# Reading the Interface Between a Nanobody and a Nocardia Protein

The target is a DUF3558 domain-containing protein from Nocardia.

Target sequence: MFDPCTWIDDATLSKLGYAPESRARSLADIHGEYTFLSCEYKSPDSVYSLNIMSGNRTMAEGRAKFTSDGDQIQDTTIDGRQAMIVREKAGDFCSVVVQDKVGYIDFDRSIASFLITSGPVPERCSGIVDLVKEILPRVGNN

Starting nanobody, with both chains numbered sequentially: QVQLVESGGGLVQAEGSLRLSCLVSGDNISLFNMGWYRQAPGKQREFVARILNNGFASYADSVRGRFTISKDNSKKTLYLQMGSLQPEDTAVYYCRLMPLDSYWGQGTQVTVSS

Everything said here about structure and binding comes from computed predictions, not from laboratory measurement.

## CDR1 and CDR2 against the target's strands

Does L31R/F56L make this nanobody a better binder?

Prediction: no, a much worse one. In the parent sequence, L31 in CDR1 only grazes the target's S26 and L27, while F56 in CDR2 lies against the target's V47, Y48, S49, S110 and A112. The mutant gets no reliable placement, so there are no new contacts to read. Leucine is smaller than phenylalanine and has no aromatic ring, which may leave that broad contact poorly filled. R31 arrives at the same time, though, so the blame can't be assigned. Both mutations are dropped.

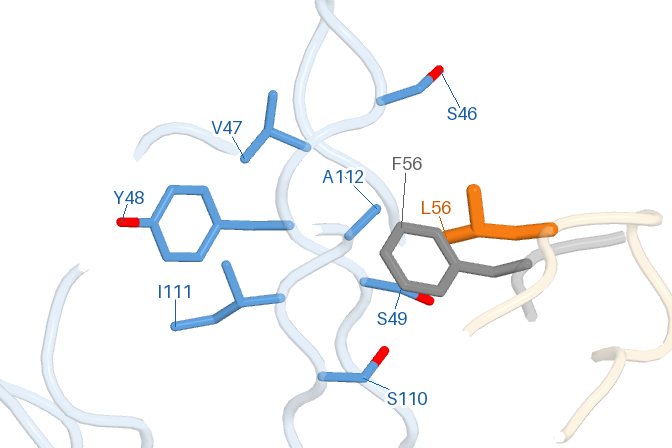
The F56L mutation, with the old side chain in gray, the new one in orange and the target's residues, including V47, Y48, S110 and A112, in blue. Dashes in these pictures mark polar contacts in a single prediction; the description keeps to bonds found in a majority of the models.

Could you be kind and say whether, after I29T/F32I/P99L, the nanobody attaches to the target better than before?

Prediction: yes, it attaches better. Position 29 in CDR1 has no steady contact before or after. At position 32, also in CDR1, F32 rests on the target's L27, and I32 rests on both S26 and L27. In CDR3, P99 gives up its contact with the target's M53, and L99 comes only lightly near K65. I32 presumably works because it is still greasy, but the contacts don't fully explain the gain, and three mutations share it. All three are carried forward.

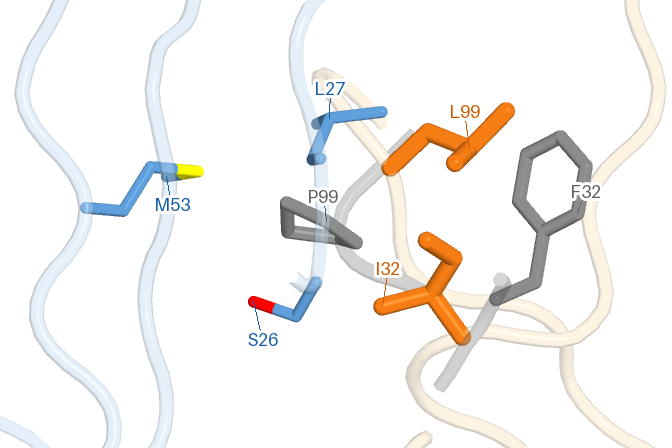
The F32I and P99L mutations, drawn with the target's S26, L27 and M53.

## CDR3 beside the target's K65

Is the M98D mutant worse at binding than the parent sequence?

Prediction: no, it's far better. M98 sits in CDR3, where it has only slight contact with the target's K65 and E88. D98 forms a salt bridge with K65. The likely reason is simple: opposite charges attract, and methionine has no charge to offer. The fit isn't perfect, since D98 also lies near the target's D69 and E88, which are negative too. This mutation came alone, so the predicted gain belongs to it. D98 joins the parent sequence.

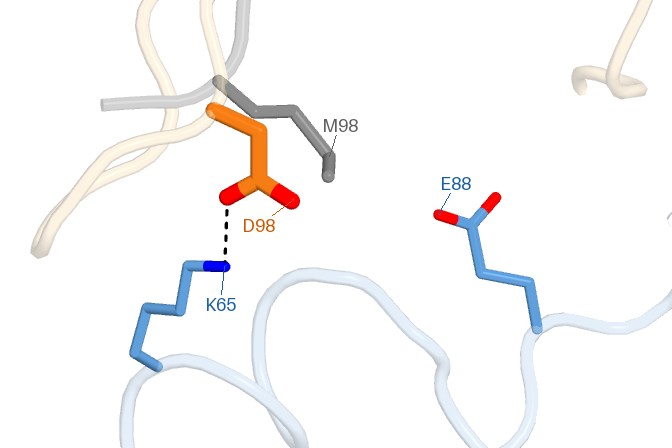
The M98D mutation, drawn with the target's K65 and E88.

Does S30H/D98Y/L99F make a better binder?

Prediction: no, a much worse one. In CDR1, the side chain of S30 hydrogen-bonds to the backbone of the target's L27, whereas H30 merely rests against that residue. In CDR3, Y98 loses the salt bridge with K65 and settles on the target's F93, while position 99 shifts from the target's I30 to its H31. Further off, the binder's R64 loses its salt bridge with the target's D92. Losing paired charges probably hurts, but three mutations came together and none can be singled out. The parent sequence stays.

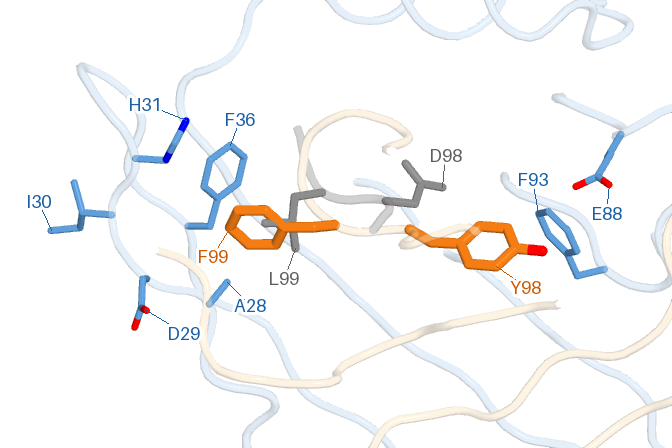
The L99F and D98Y mutations, drawn with target residues including I30, H31, E88 and F93.

## The loops near the target's E40 and I30

Could you say whether, after N54S, the nanobody attaches to the target better than before?

Prediction: no, about as before. N54 is in CDR2. Its backbone hydrogen-bonds to the target's E40 and K42, and its side chain rests on both and hydrogen-bonds to S49. S54 keeps a backbone bond to E40 and adds a side-chain bond to the same residue, but loses S49. Next door, the binder's L52 gains contact with E40 while N53 loses its backbone bond there. Serine is smaller but still polar, so one set of polar contacts plausibly stands in for the other. N54 stays for now.

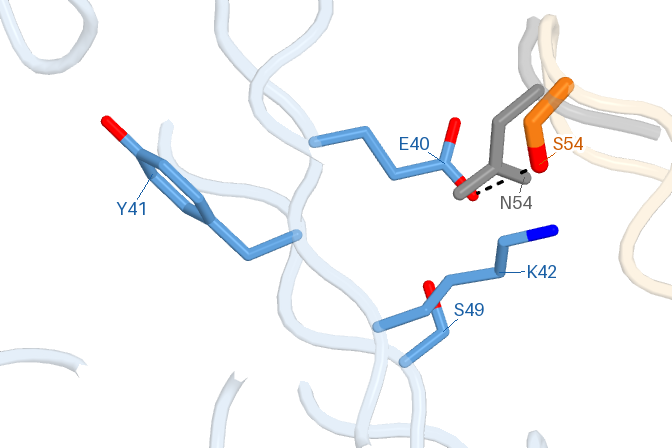
The N54S mutation, drawn with the target's E40, Y41, K42 and S49.

Is the T29V mutant worse at binding than the parent sequence?

Prediction: yes, worse. T29, in CDR1, only skims the target's D29 and I30. V29 rests more firmly on I30, so on contacts alone one might expect an improvement. The contacts don't explain this result. Valine does lack threonine's polar hydroxyl, but nothing shows that hydroxyl bonding to the target. T29 stays.

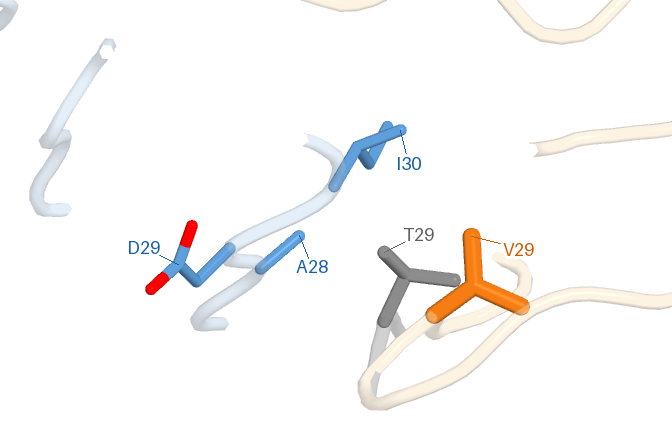
The T29V mutation, drawn with the target's A28, D29 and I30.

## CDR3 over the target's Y34 and F36

Does D98F/S102N/Y103L make a better binder?

Prediction: no, a worse one. All three positions are in CDR3. F98 gives up the salt bridge with the target's K65, keeping only a backbone hydrogen bond to it, and leans on F93 instead. S102 bonds to the target's D69, while N102 bonds to S68. Y103 has slight contact with the target's I30, and L103 has none that lasts. Phenylalanine carries no charge to pair with K65, which may be part of the cost, though the mutations weren't tested apart here. The parent sequence is unchanged.

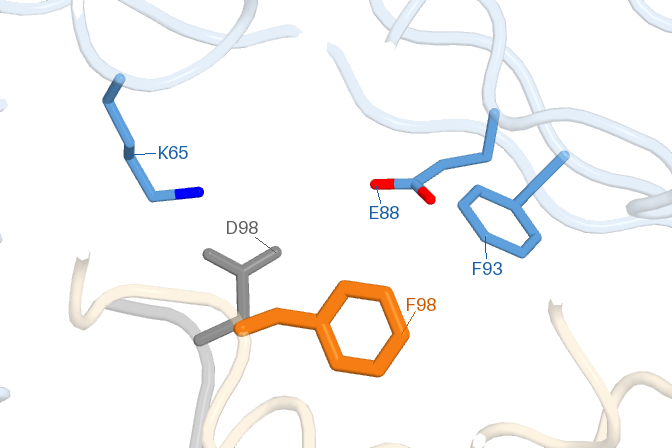
The D98F mutation, drawn with the target's K65, E88 and F93.

After R50K/L52Q/L100Y, does the nanobody attach to the target better than before?

Prediction: no, it attaches less well. In CDR2, K50 keeps R50's contact with the target's F93 and its salt bridge with D108, but loses the hydrogen bond to S110. Q52 gains hydrogen bonds to the target's S49 and S110. In CDR3, Y100 keeps L100's contacts with the target's Y34, F36, M53 and R57, and its side chain adds a hydrogen bond to the backbone of N56. With so much kept or gained, the contacts don't account for the decline. None of the three is adopted.

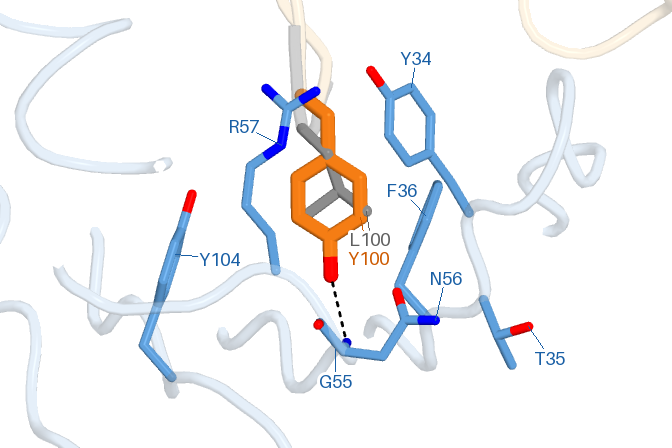
The L100Y mutation, drawn with target residues including Y34, F36, N56 and R57.

## CDR2 at the target's F93 and D108

Is the N28Y/R50E mutant worse at binding than the parent sequence?

Prediction: yes, far worse. N28, in CDR1, makes only passing contact with the target's A28 and D29. R50, in CDR2, lies against F93, forms a salt bridge with D108 and hydrogen-bonds to S110. The model finds no dependable position for the mutant. Glutamate is negative, so it would be expected to repel D108 where arginine attracts it, although Y28 may also contribute. Both mutations are set aside.

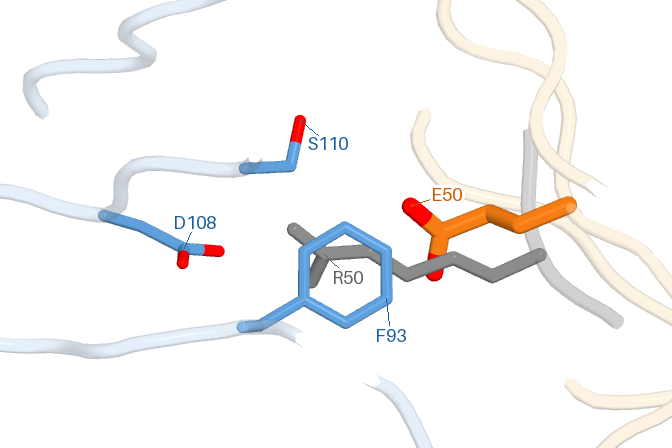
The R50E mutation, drawn with the target's F93, D108 and S110.

Does R50H/S58L make a better binder?

Prediction: no, a much worse one. Again R50's three partners, the target's F93, D108 and S110, are at stake, and so is the contact between S58, also in CDR2, and F93. No trustworthy arrangement emerges for the mutant. Histidine is shorter than arginine and usually carries little positive charge, so it probably serves D108 poorly. Leucine at 58 is bulkier than serine, and its share of the loss is unknown. R50 and S58 remain.

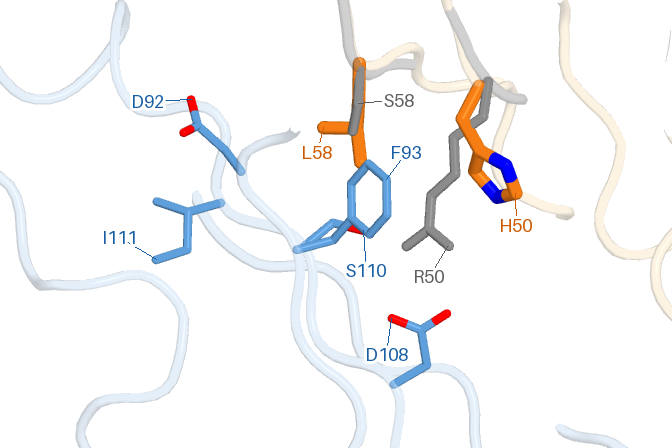
The S58L and R50H mutations, laid onto the earlier design's pose, with the target's D92, F93, D108, S110 and I111.

Could you say whether, after R50V/Y103L, the nanobody attaches better than before?

Prediction: no, it attaches far less well. Valine has neither a charge for the target's D108 nor a polar group for S110, which is the likeliest reason. Y103, in CDR3, has only a light contact with the target's I30 to lose. The mutant's placement is too uncertain to read, and the two mutations can't be separated. The parent sequence stands.

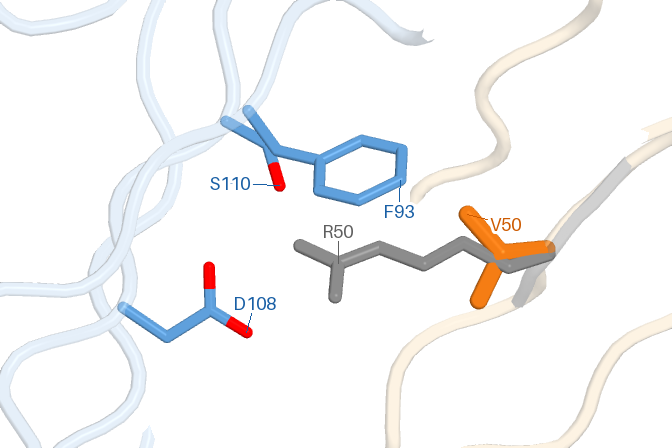
The R50V mutation, laid onto the earlier design's pose, with the target's F93, D108 and S110.

## Loops around the target's E40, H31 and Y34

Is the N53L/N54S mutant worse at binding than the parent sequence?

Prediction: no, it's better. Both positions are in CDR2. N53 rests on the target's S26, while L53 rests on A24 and keeps the backbone hydrogen bond to E40. S54 bonds to E40 through both backbone and side chain and lies against K42, giving up S49. In CDR1, D27 gains a hydrogen bond to the target's H31, and S30 gains one to S26. Since N54S alone made no difference, the gain points to L53, at least alongside S54; greasy leucine plausibly suits A24. Both mutations are carried forward.

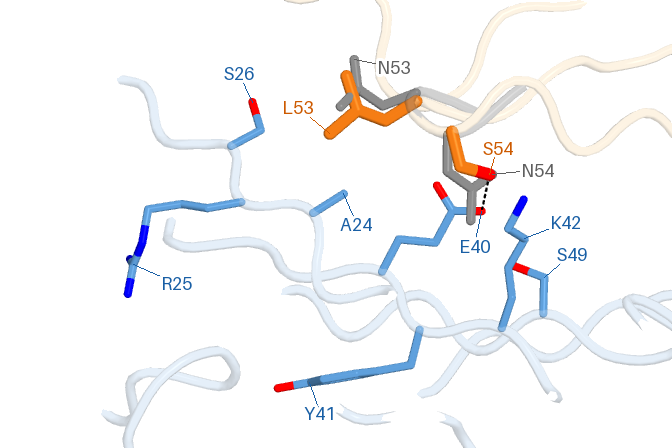
The N54S and N53L mutations, drawn with target residues including A24, S26, E40 and K42.

Does D27Y/N33S/R50H make a better binder?

Prediction: no, a much worse one. In CDR1, D27 trades its hydrogen bond and contact with the target's H31 for Y27's contact with I30, and position 33 loses a slight touch on D108. In CDR2, H50 still rests on F93 but no longer reaches D108 or S110. The lost charge pairing at 50 is a reasonable suspect, but the mutations came as a set. All three are discarded.

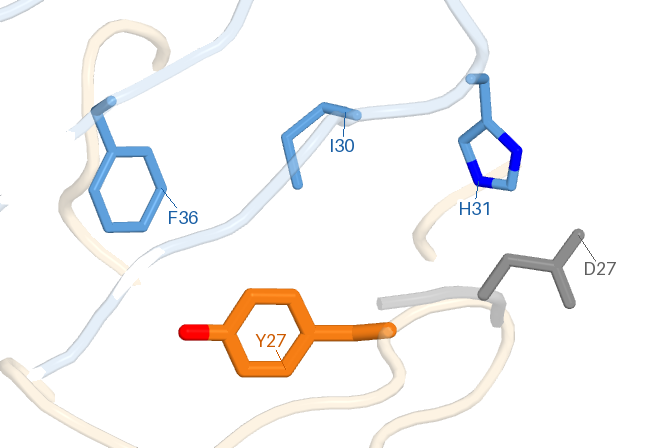
The D27Y mutation, drawn with the target's I30, H31 and F36.

After Y103D, does the nanobody attach to the target better than before?

Prediction: no, it attaches far less well. In the current parent sequence, Y103 in CDR3 rests on the target's Y34 and hydrogen-bonds to it. D103 has no steady contact. Aspartate has no aromatic ring to lay against Y34, which probably explains much of the loss. CDR1 suffers too: D27 loses H31, S30 loses S26 and I32 loses F36. R50 gains a salt bridge with the target's E88, but that doesn't rescue the mutant. Y103 stays.

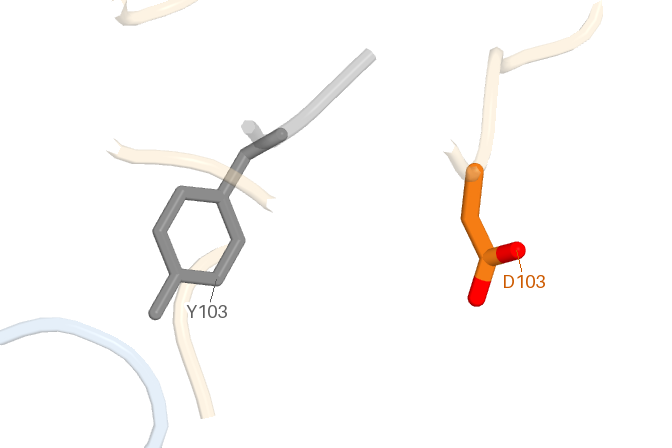
The Y103D mutation, with the old binder laid onto the new pose and no target residue close enough to be drawn.

Is the R50G mutant worse at binding than the parent sequence?

Prediction: yes, far worse. Here position 50 changes alone. Glycine has no side chain, so it has nothing to offer the target's F93, D108 or S110, and the model can't place the mutant with confidence. R50 stays.

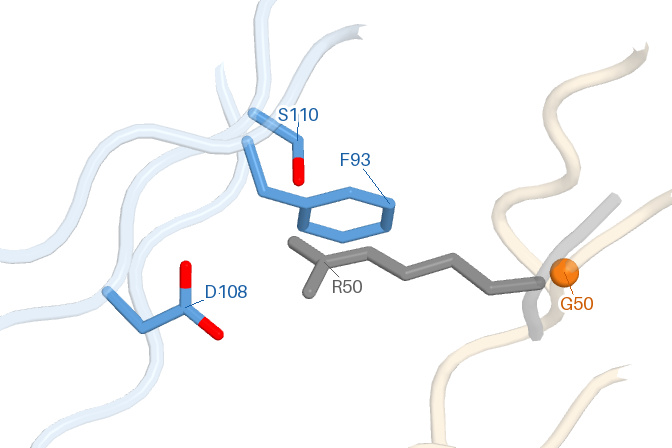
The R50G mutation, drawn with the target's F93, D108 and S110.

## The finished binder

The best design overall is the parent sequence that took up N53L/N54S, on top of I29T/F32I/P99L and M98D. It is predicted to bind far better than the starting nanobody.

Final nanobody: QVQLVESGGGLVQAEGSLRLSCLVSGDNTSLINMGWYRQAPGKQREFVARILLSGFASYADSVRGRFTISKDNSKKTLYLQMGSLQPEDTAVYYCRLDLLDSYWGQGTQVTVSS

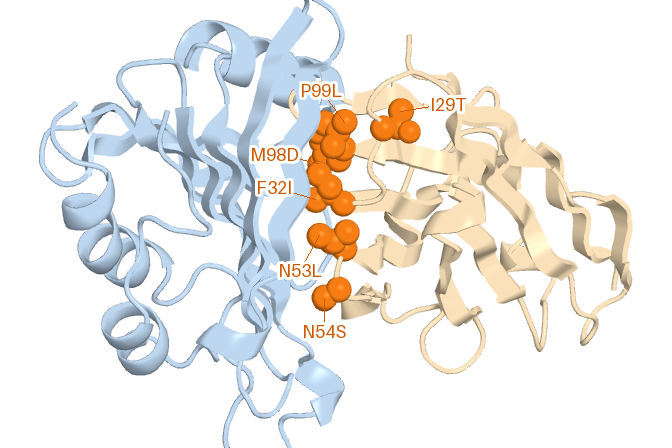
The whole final complex, with the target in pale blue, the binder in pale orange and the side chains that differ from the start as orange spheres.

## What this target wants from a binder

The predictions favor arginine at position 50, to meet the target's F93, D108 and S110. Glycine alone there is far worse, and glutamate, histidine and valine fare just as badly in company. Lysine, which keeps the charge, appears only in a mutant with a milder loss.

Position 98 favors a negative side chain for the target's K65. The gain from aspartate is clear, while tyrosine and phenylalanine appear only in losing combinations. Position 103 favors tyrosine against the target's Y34: aspartate alone is far worse, and leucine occurs only in mutants that decline.

In CDR2, leucine at 53 with serine at 54 is favored, and serine alone is neutral. An aromatic ring at 56 looks useful, though its only replacement came with a second mutation. In CDR1, threonine at 29 is preferred to valine, for reasons the contacts don't show.

What to avoid, then, is removing or reversing the charge at 50, neutralizing the one at 98, or giving up the ring at 103. A new contact is no guarantee either: several mutants gain some and are still predicted to bind less well.